The target is a four-helix bundle protein from Microvirga, or possibly one domain of it. The site considered here lies mostly on its helices, with a few loop residues, and the binder is a 115-residue nanobody (VHH).

Target sequence: MSSETIIRQEIRDSLGFVRSMIDHYSGLYSGENLTRDVLRFCDEMTTCEEPNYRLREARRIVEERCRQLAQATDRFAQRDPASIAALRAQAVAAIDMFQDAAFEWRKSRRAIPSSGHLLRRKSL

Starting nanobody sequence: QVQLVESGGALVQPGGSLRLSCAASGFTDDIWYWRWYRQAPGKEREWVAGMMTSSGFTSYEDSVKGRFTISRDDARNTVYLQMNSLKPEDTAVYYCNVGAGRSYWGQGTQVTVSS

Co-folded model of the target and the binder:
Amino acid sequence: MSSETIIRQEIRDSLGFVRSMIDHYSGLYSGENLTRDVLRFCDEMTTCEEPNYRLREARRIVEERCRQLAQATDRFAQRDPASIAALRAQAVAAIDMFQDAAFEWRKSRRAIPSSGHLLRRKSL
Amino acid sequence: QVQLVESGGALVQPGGSLRLSCAASGFTDDIWYWRWYRQAPGKEREWVAGMMTSSGFTSYEDSVKGRFTISRDDARNTVYLQMNSLKPEDTAVYYCNVGAGRSYWGQGTQVTVSS
């Protein structure tokens, strides 16, 4: 199995579980736990290297959508079912965007030659 | 050294049951998730079930929901997959996967469901 195929499989595997966490989130545990756990999965896929702007922005959107979903399902501030369904779909869509960004980021990191190529660093 | 050891795979009849085990040892980081995956011959590996250690949240792939149950024994640092109402399409190598600072995989255990 090629290195690219292995990377794609890892990302797909992780996102299946993450998507299921979002789809079945009912407010049974703290919304901070949902957001924190989702972001830990996202961070695992980047291997703690220097993320580009696209990947950092995708992560920020995932965080925001998960927080919005968690707030809407809070047992003390429960929103209507249609609003919760929309927020759930938005969180899943953010995960899909993150998947694309993470795969391209990982692919570009492996594709960079050691031939003296000048790279511009972004702040962490 | 870090080890994940799956066990419990066997040959069973359709409608039968099995319990898979995944015993973790040698981990210095806390395990924060446990997952089961499976790979049938000629197919891509697919996620089956997962559990978050701290919250206890569990989830399942649609085709196994209601038939498979993931559970944990913290004292033995072991996760189980109880598989009921087994079907021929459940035939696969089942892999344990854990997160503890990074992602780790076991060697797999073979489950075969055939008449």

Residues are numbered sequentially along each chain, not by an antibody scheme. The site includes the target's aromatic Phe17, His24 and Phe41, its Met21 and Ser20, and its charged Asp13, Arg36, Asp37, Arg40 and Glu44. Every structure and every effect on binding described here comes from computation, not experiment.

Each step makes a substitution in the baseline, meaning the best design so far. The first baseline is the starting nanobody, which the model cannot place on the target with confidence.

The first step puts valine in place of the binder's Trp32, in CDR1, and the predicted outcome is a loss of binding. A large aromatic ring gives way to a small branched side chain. Neither design has a reliable pose, so contacts cannot explain the loss, and tryptophan stays.

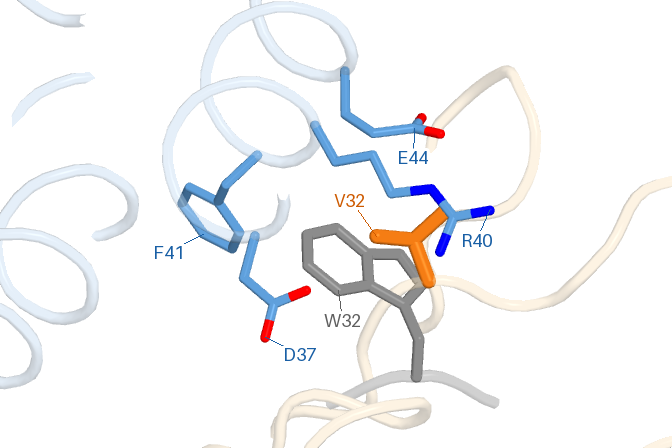
Valine in place of binder Trp32, with the old side chain in gray, the new one in orange and target residues Asp37, Arg40, Phe41 and Glu44 in blue. These views use one predicted model apiece and draw its polar contacts as dashes; the text counts only contacts that most of the models share.

With histidine in place of the binder's Trp32, the modelled interaction is undermined. Histidine keeps an aromatic ring, but a smaller and more polar one. The pose is still uncertain, leaving no contacts to compare, and the baseline is unchanged.

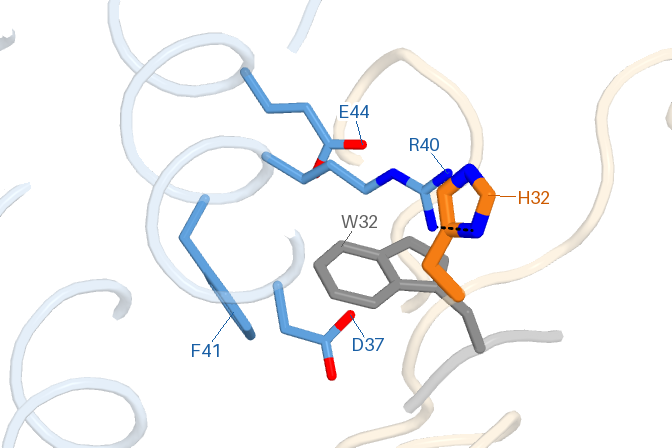
Histidine in place of binder Trp32, shown with target Asp37, Arg40, Phe41 and Glu44.

The variant with tyrosine in place of the binder's Phe57, in CDR2, has a looser predicted grip on the target. The only chemical difference is a hydroxyl at the tip of the ring. Without a trustworthy pose for either design, its effect cannot be traced to a contact. Phenylalanine stays.

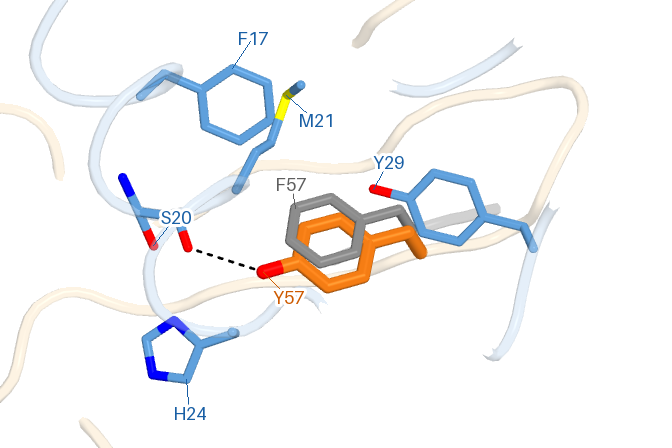
Tyrosine in place of binder Phe57, shown with target Phe17, Ser20, Met21, His24 and Tyr29.

The model estimates that proline in place of the binder's Phe57 diminishes binding. Proline removes the aromatic ring and restricts the backbone, and either could matter. The nanobody again has no settled position, and the substitution is dropped.

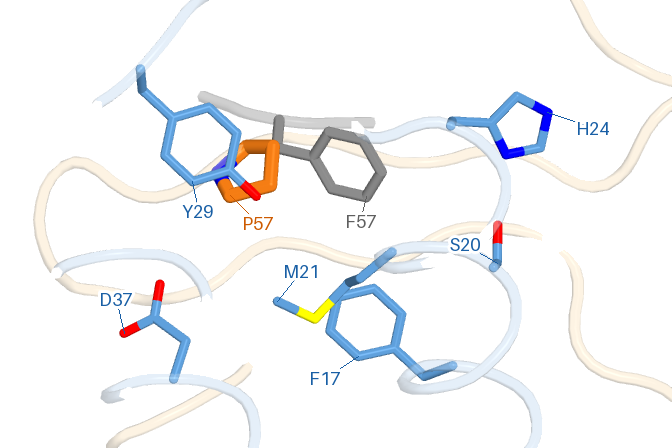
Proline in place of binder Phe57, shown with target Phe17, Ser20, Met21, His24, Tyr29 and Asp37.

The predicted outcome of leucine in place of the binder's Met52, in CDR2, is a gain in binding. The nanobody now takes a defined pose, with Leu52 lying against the target's Phe17. Both side chains are hydrophobic, but leucine is branched and less flexible, so it may offer the ring a better-shaped surface. This variant becomes the baseline.

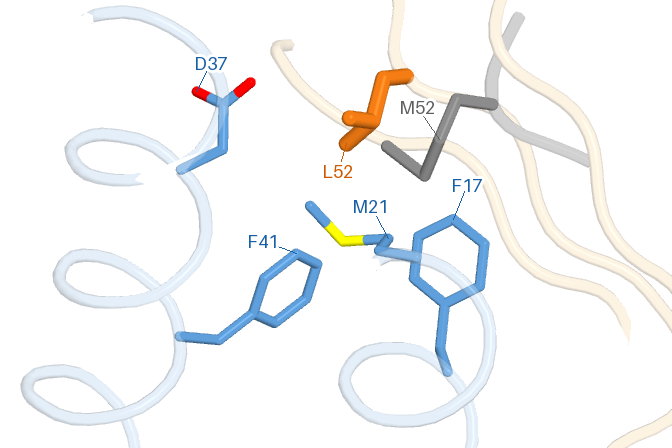
Leucine in place of binder Met52, shown with target Phe17, Met21, Asp37 and Phe41.

With aspartate in place of the binder's Ser103, in CDR3, the computed interaction is severely undermined. Serine only grazes the target's Glu44, yet the variant has no dependable pose. A likely reason is repulsion between the new carboxylate and that glutamate, so even a marginal position may be sensitive to charge. Serine stays.

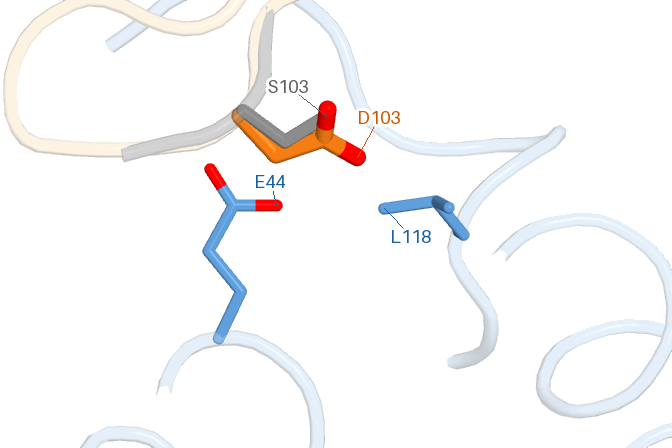
Aspartate in place of binder Ser103, laid onto the baseline's pose and shown with target Glu44 and Leu118.

Tyrosine in place of the binder's Phe57, tried now alongside Leu52, gives a far looser predicted grip. In the baseline, Phe57 rests against the target's Phe17, Met21 and His24, while the tyrosine variant cannot be placed confidently. This largely nonpolar patch may have no room or hydrogen-bond partner for a hydroxyl. The baseline stands.

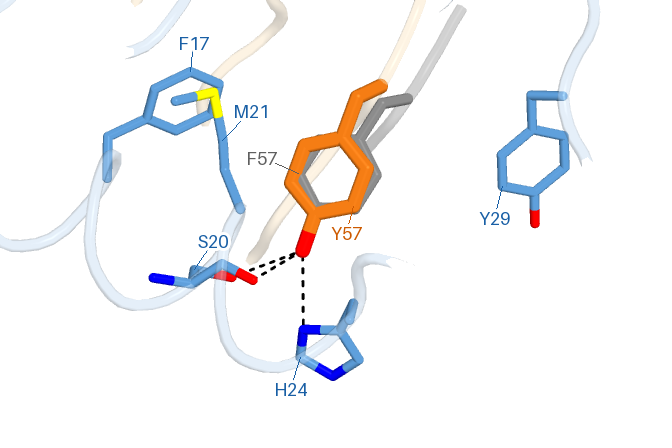
Tyrosine in place of binder Phe57 in the Leu52 design, shown with target Phe17, Ser20, Met21, His24 and Tyr29.

The model estimates that asparagine in place of the binder's Trp32 greatly diminishes binding. Tryptophan lies across the target's Asp37, Arg40 and Phe41, and with asparagine the pose becomes uncertain. A broad indole suits both an aromatic neighbor and the flat face of an arginine, and a short amide probably covers too little of either. Tryptophan is kept.

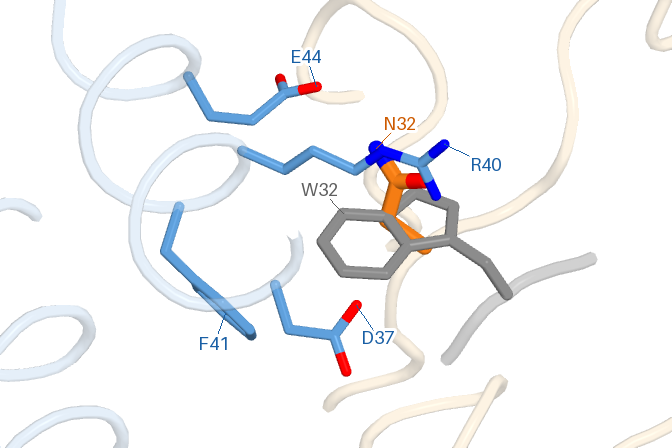
Asparagine in place of binder Trp32, shown with target Asp37, Arg40, Phe41 and Glu44.

The outcome of phenylalanine in place of the binder's Ser55, in CDR2, is no real change in predicted binding. Serine sits against the target's Tyr29, and phenylalanine keeps that contact while also reaching the target's Asn33. The position seems to have room for a ring without profiting from one. The substitution is not carried forward.

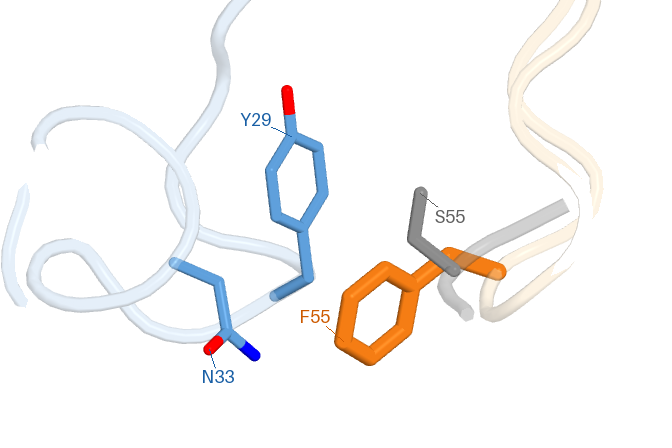
Phenylalanine in place of binder Ser55, shown with target Tyr29 and Asn33.

Histidine in place of the binder's Phe57 badly undermines the modelled interaction. The packing on the target's Phe17, Met21 and His24 gives way to an unresolved pose. Taken with tyrosine, this suggests that an aromatic ring is not enough and that it needs to be nonpolar as well. The baseline keeps phenylalanine.

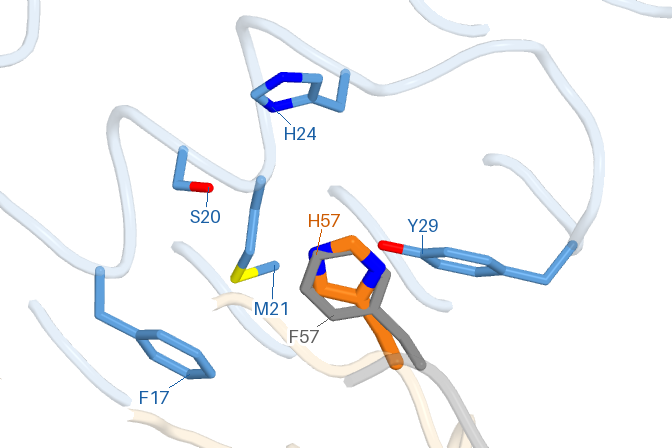
Histidine in place of binder Phe57, shown with target Phe17, Ser20, Met21, His24 and Tyr29.

The variant with arginine in place of the binder's Leu52 is predicted to grip the target far more loosely. Leucine's contact with the target's Phe17 is no longer supported by a reliable pose. Arginine is long and charged, and is probably costly to bury here. Since methionine also fares worse, the position appears to favor a compact hydrophobic side chain, and leucine stays.

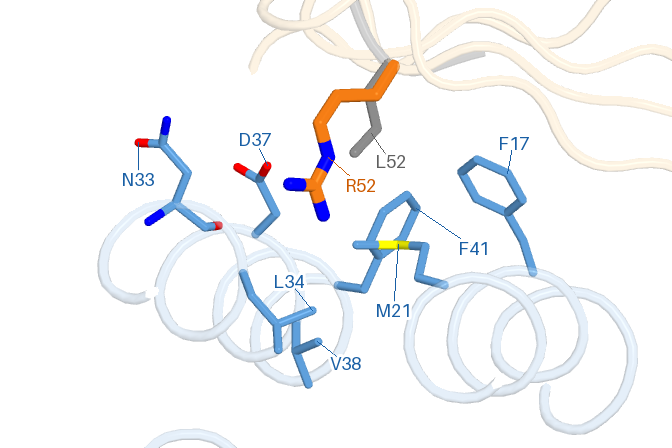
Arginine in place of binder Leu52, laid onto the baseline's pose and shown with target residues including Phe17, Met21, Asp37 and Phe41.

By the model's estimate, histidine in place of the binder's Arg102, in CDR3, leaves binding about the same. Arginine only brushes the target's Glu44 and Arg121, and histidine makes no consistent contact with the target. Those fleeting contacts seem to contribute little. With nothing gained, the baseline retains arginine.

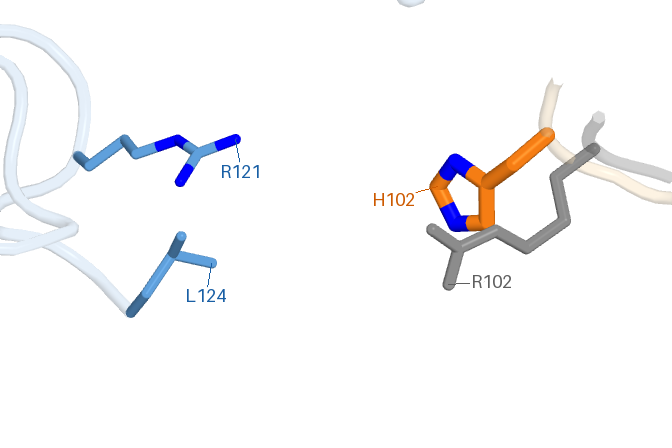
Histidine in place of binder Arg102, shown with target Arg121 and Leu124.

The predicted outcome of tyrosine in place of the binder's Trp32 is a large loss of binding. Where tryptophan spans the target's Asp37, Arg40 and Phe41, tyrosine yields no convincing pose. Valine, histidine, asparagine and tyrosine are all smaller than tryptophan, which suggests that the full breadth of its fused rings matters. Trp32 remains.

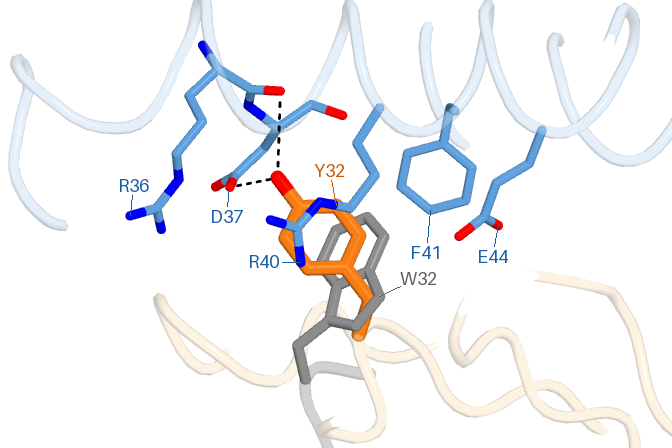
Tyrosine in place of binder Trp32, shown with target Arg36, Asp37, Arg40, Phe41 and Glu44.

With arginine in place of the binder's Phe57, the predicted interaction is heavily undermined. The ring that meets the target's Phe17, Met21 and His24 is gone, and the model no longer settles on a pose. A flexible, charged side chain is presumably a poor match for this patch. The variant is set aside.

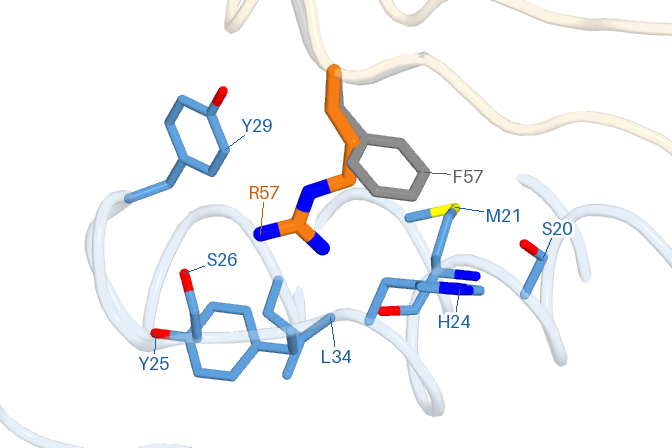
Arginine in place of binder Phe57, laid onto the baseline's pose and shown with target residues including Ser20, Met21, His24 and Tyr29.

The variant with phenylalanine in place of the binder's Tyr33, in CDR1, has a looser computed grip than the baseline. Tyrosine packs against the target's Phe41 and Glu44 and forms a hydrogen bond to that glutamate, whereas the variant's placement is uncertain. Only the hydroxyl is removed, so the hydrogen bond probably helps to hold this baseline's pose. Tyrosine stays.

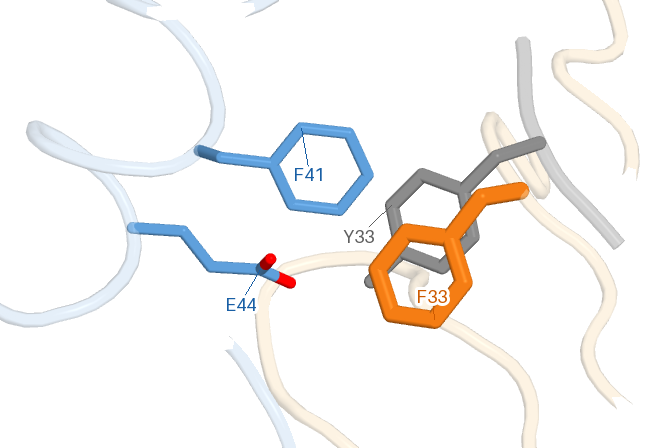
Phenylalanine in place of binder Tyr33, shown with target Phe41 and Glu44.

The model estimates that valine in place of the binder's Phe57 sharply diminishes binding. No firm pose survives. Valine is nonpolar, but probably too short to bridge the target's Phe17, Met21 and His24. Across the variants here, size and shape seem to matter along with hydrophobicity, and Phe57 is retained.

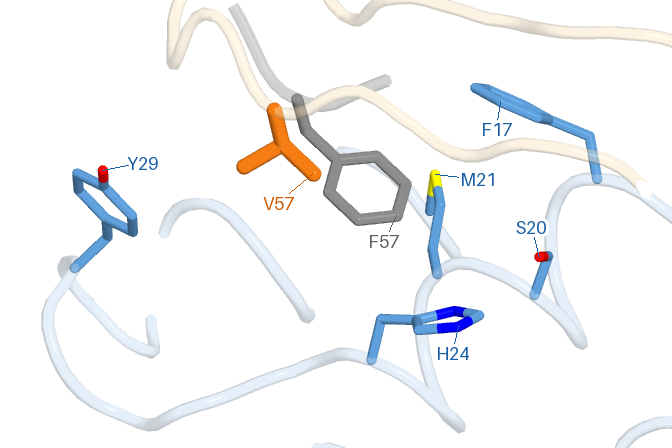
Valine in place of binder Phe57, shown with target Phe17, Ser20, Met21, His24 and Tyr29.

The outcome of alanine in place of the binder's Gly99, in CDR3, is a large predicted gain in binding. Alanine, like glycine, only skims the target's Glu44, so its own contacts do not explain the result. Instead the pose shifts. The binder's Arg35 gains a salt bridge to the target's Glu44, its Tyr33 comes to rest on the target's Phe17, and its Trp47 meets the target's Asp13.

In exchange, the binder's Trp32 leaves the target's Asp37, and its Tyr33 gives up both its packing and its hydrogen bond with the target's Glu44. Alanine allows fewer backbone conformations than glycine, so it may steady CDR3 in a shape that favors the new arrangement. This variant becomes the baseline.

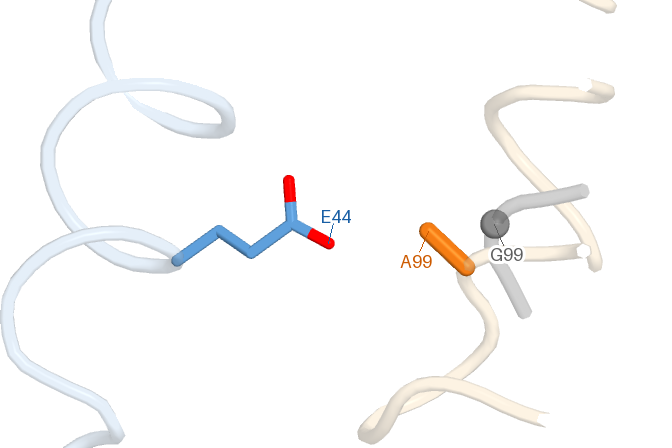
Alanine in place of binder Gly99, shown with target Glu44.

With arginine in place of the binder's Tyr33, the modelled interaction is strongly undermined. In the shifted pose tyrosine lies against the target's Phe17 and Phe41, and the arginine variant cannot be positioned reliably. A charged side chain probably fits poorly against these rings. The ring alone was not enough in the earlier pose either, so tyrosine remains the best residue tried here and is kept.

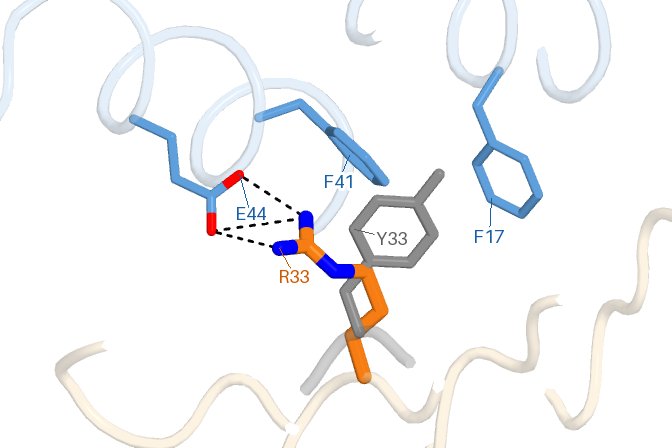
Arginine in place of binder Tyr33, shown with target Phe17, Phe41 and Glu44.

The best design overall carries leucine in place of Met52 and alanine in place of Gly99. Its predicted binding is far better than that of the starting nanobody, and its modelled interface is moderately confident.

Final nanobody sequence: QVQLVESGGALVQPGGSLRLSCAASGFTDDIWYWRWYRQAPGKEREWVAGMLTSSGFTSYEDSVKGRFTISRDDARNTVYLQMNSLKPEDTAVYYCNVAAGRSYWGQGTQVTVSS

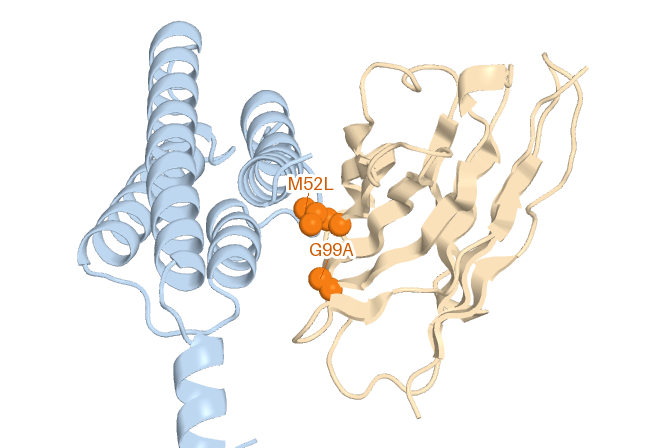
The whole final complex, with the target in pale blue, the binder in pale orange and the side chains that differ from the start as orange spheres.

The predictions favor a binder that covers the target's Phe17, Met21 and Phe41 with well-fitted aromatic and hydrophobic side chains. Binder position 52 suits leucine, which in the final pose touches those residues and the target's Asp37. Position 57 suits phenylalanine, against the target's Phe17, Ser20, Met21 and His24. Position 32 suits tryptophan, over the target's Arg40 and Phe41, and position 33 suits tyrosine, against the target's Phe17 and Phe41. Alanine is preferred to glycine at position 99, apparently through its effect on the pose.

Other modelled contacts surround this core, though no substitution tests them directly. The binder's Arg35 pairs with the target's Glu44, and its framework Trp47 lies on the target's Asp13 and Phe17. Its Ser54 forms hydrogen bonds to the target's Arg36 and Asp37, and its Ser59 to the target's Ser20.

The predictions argue against arginine at binder positions 33, 52 and 57, smaller side chains at 32, more polar or smaller ones at 57, and an acidic residue at 103, near the target's Glu44. Positions 55 and 102 each tolerate the substitution tried, with no predicted benefit.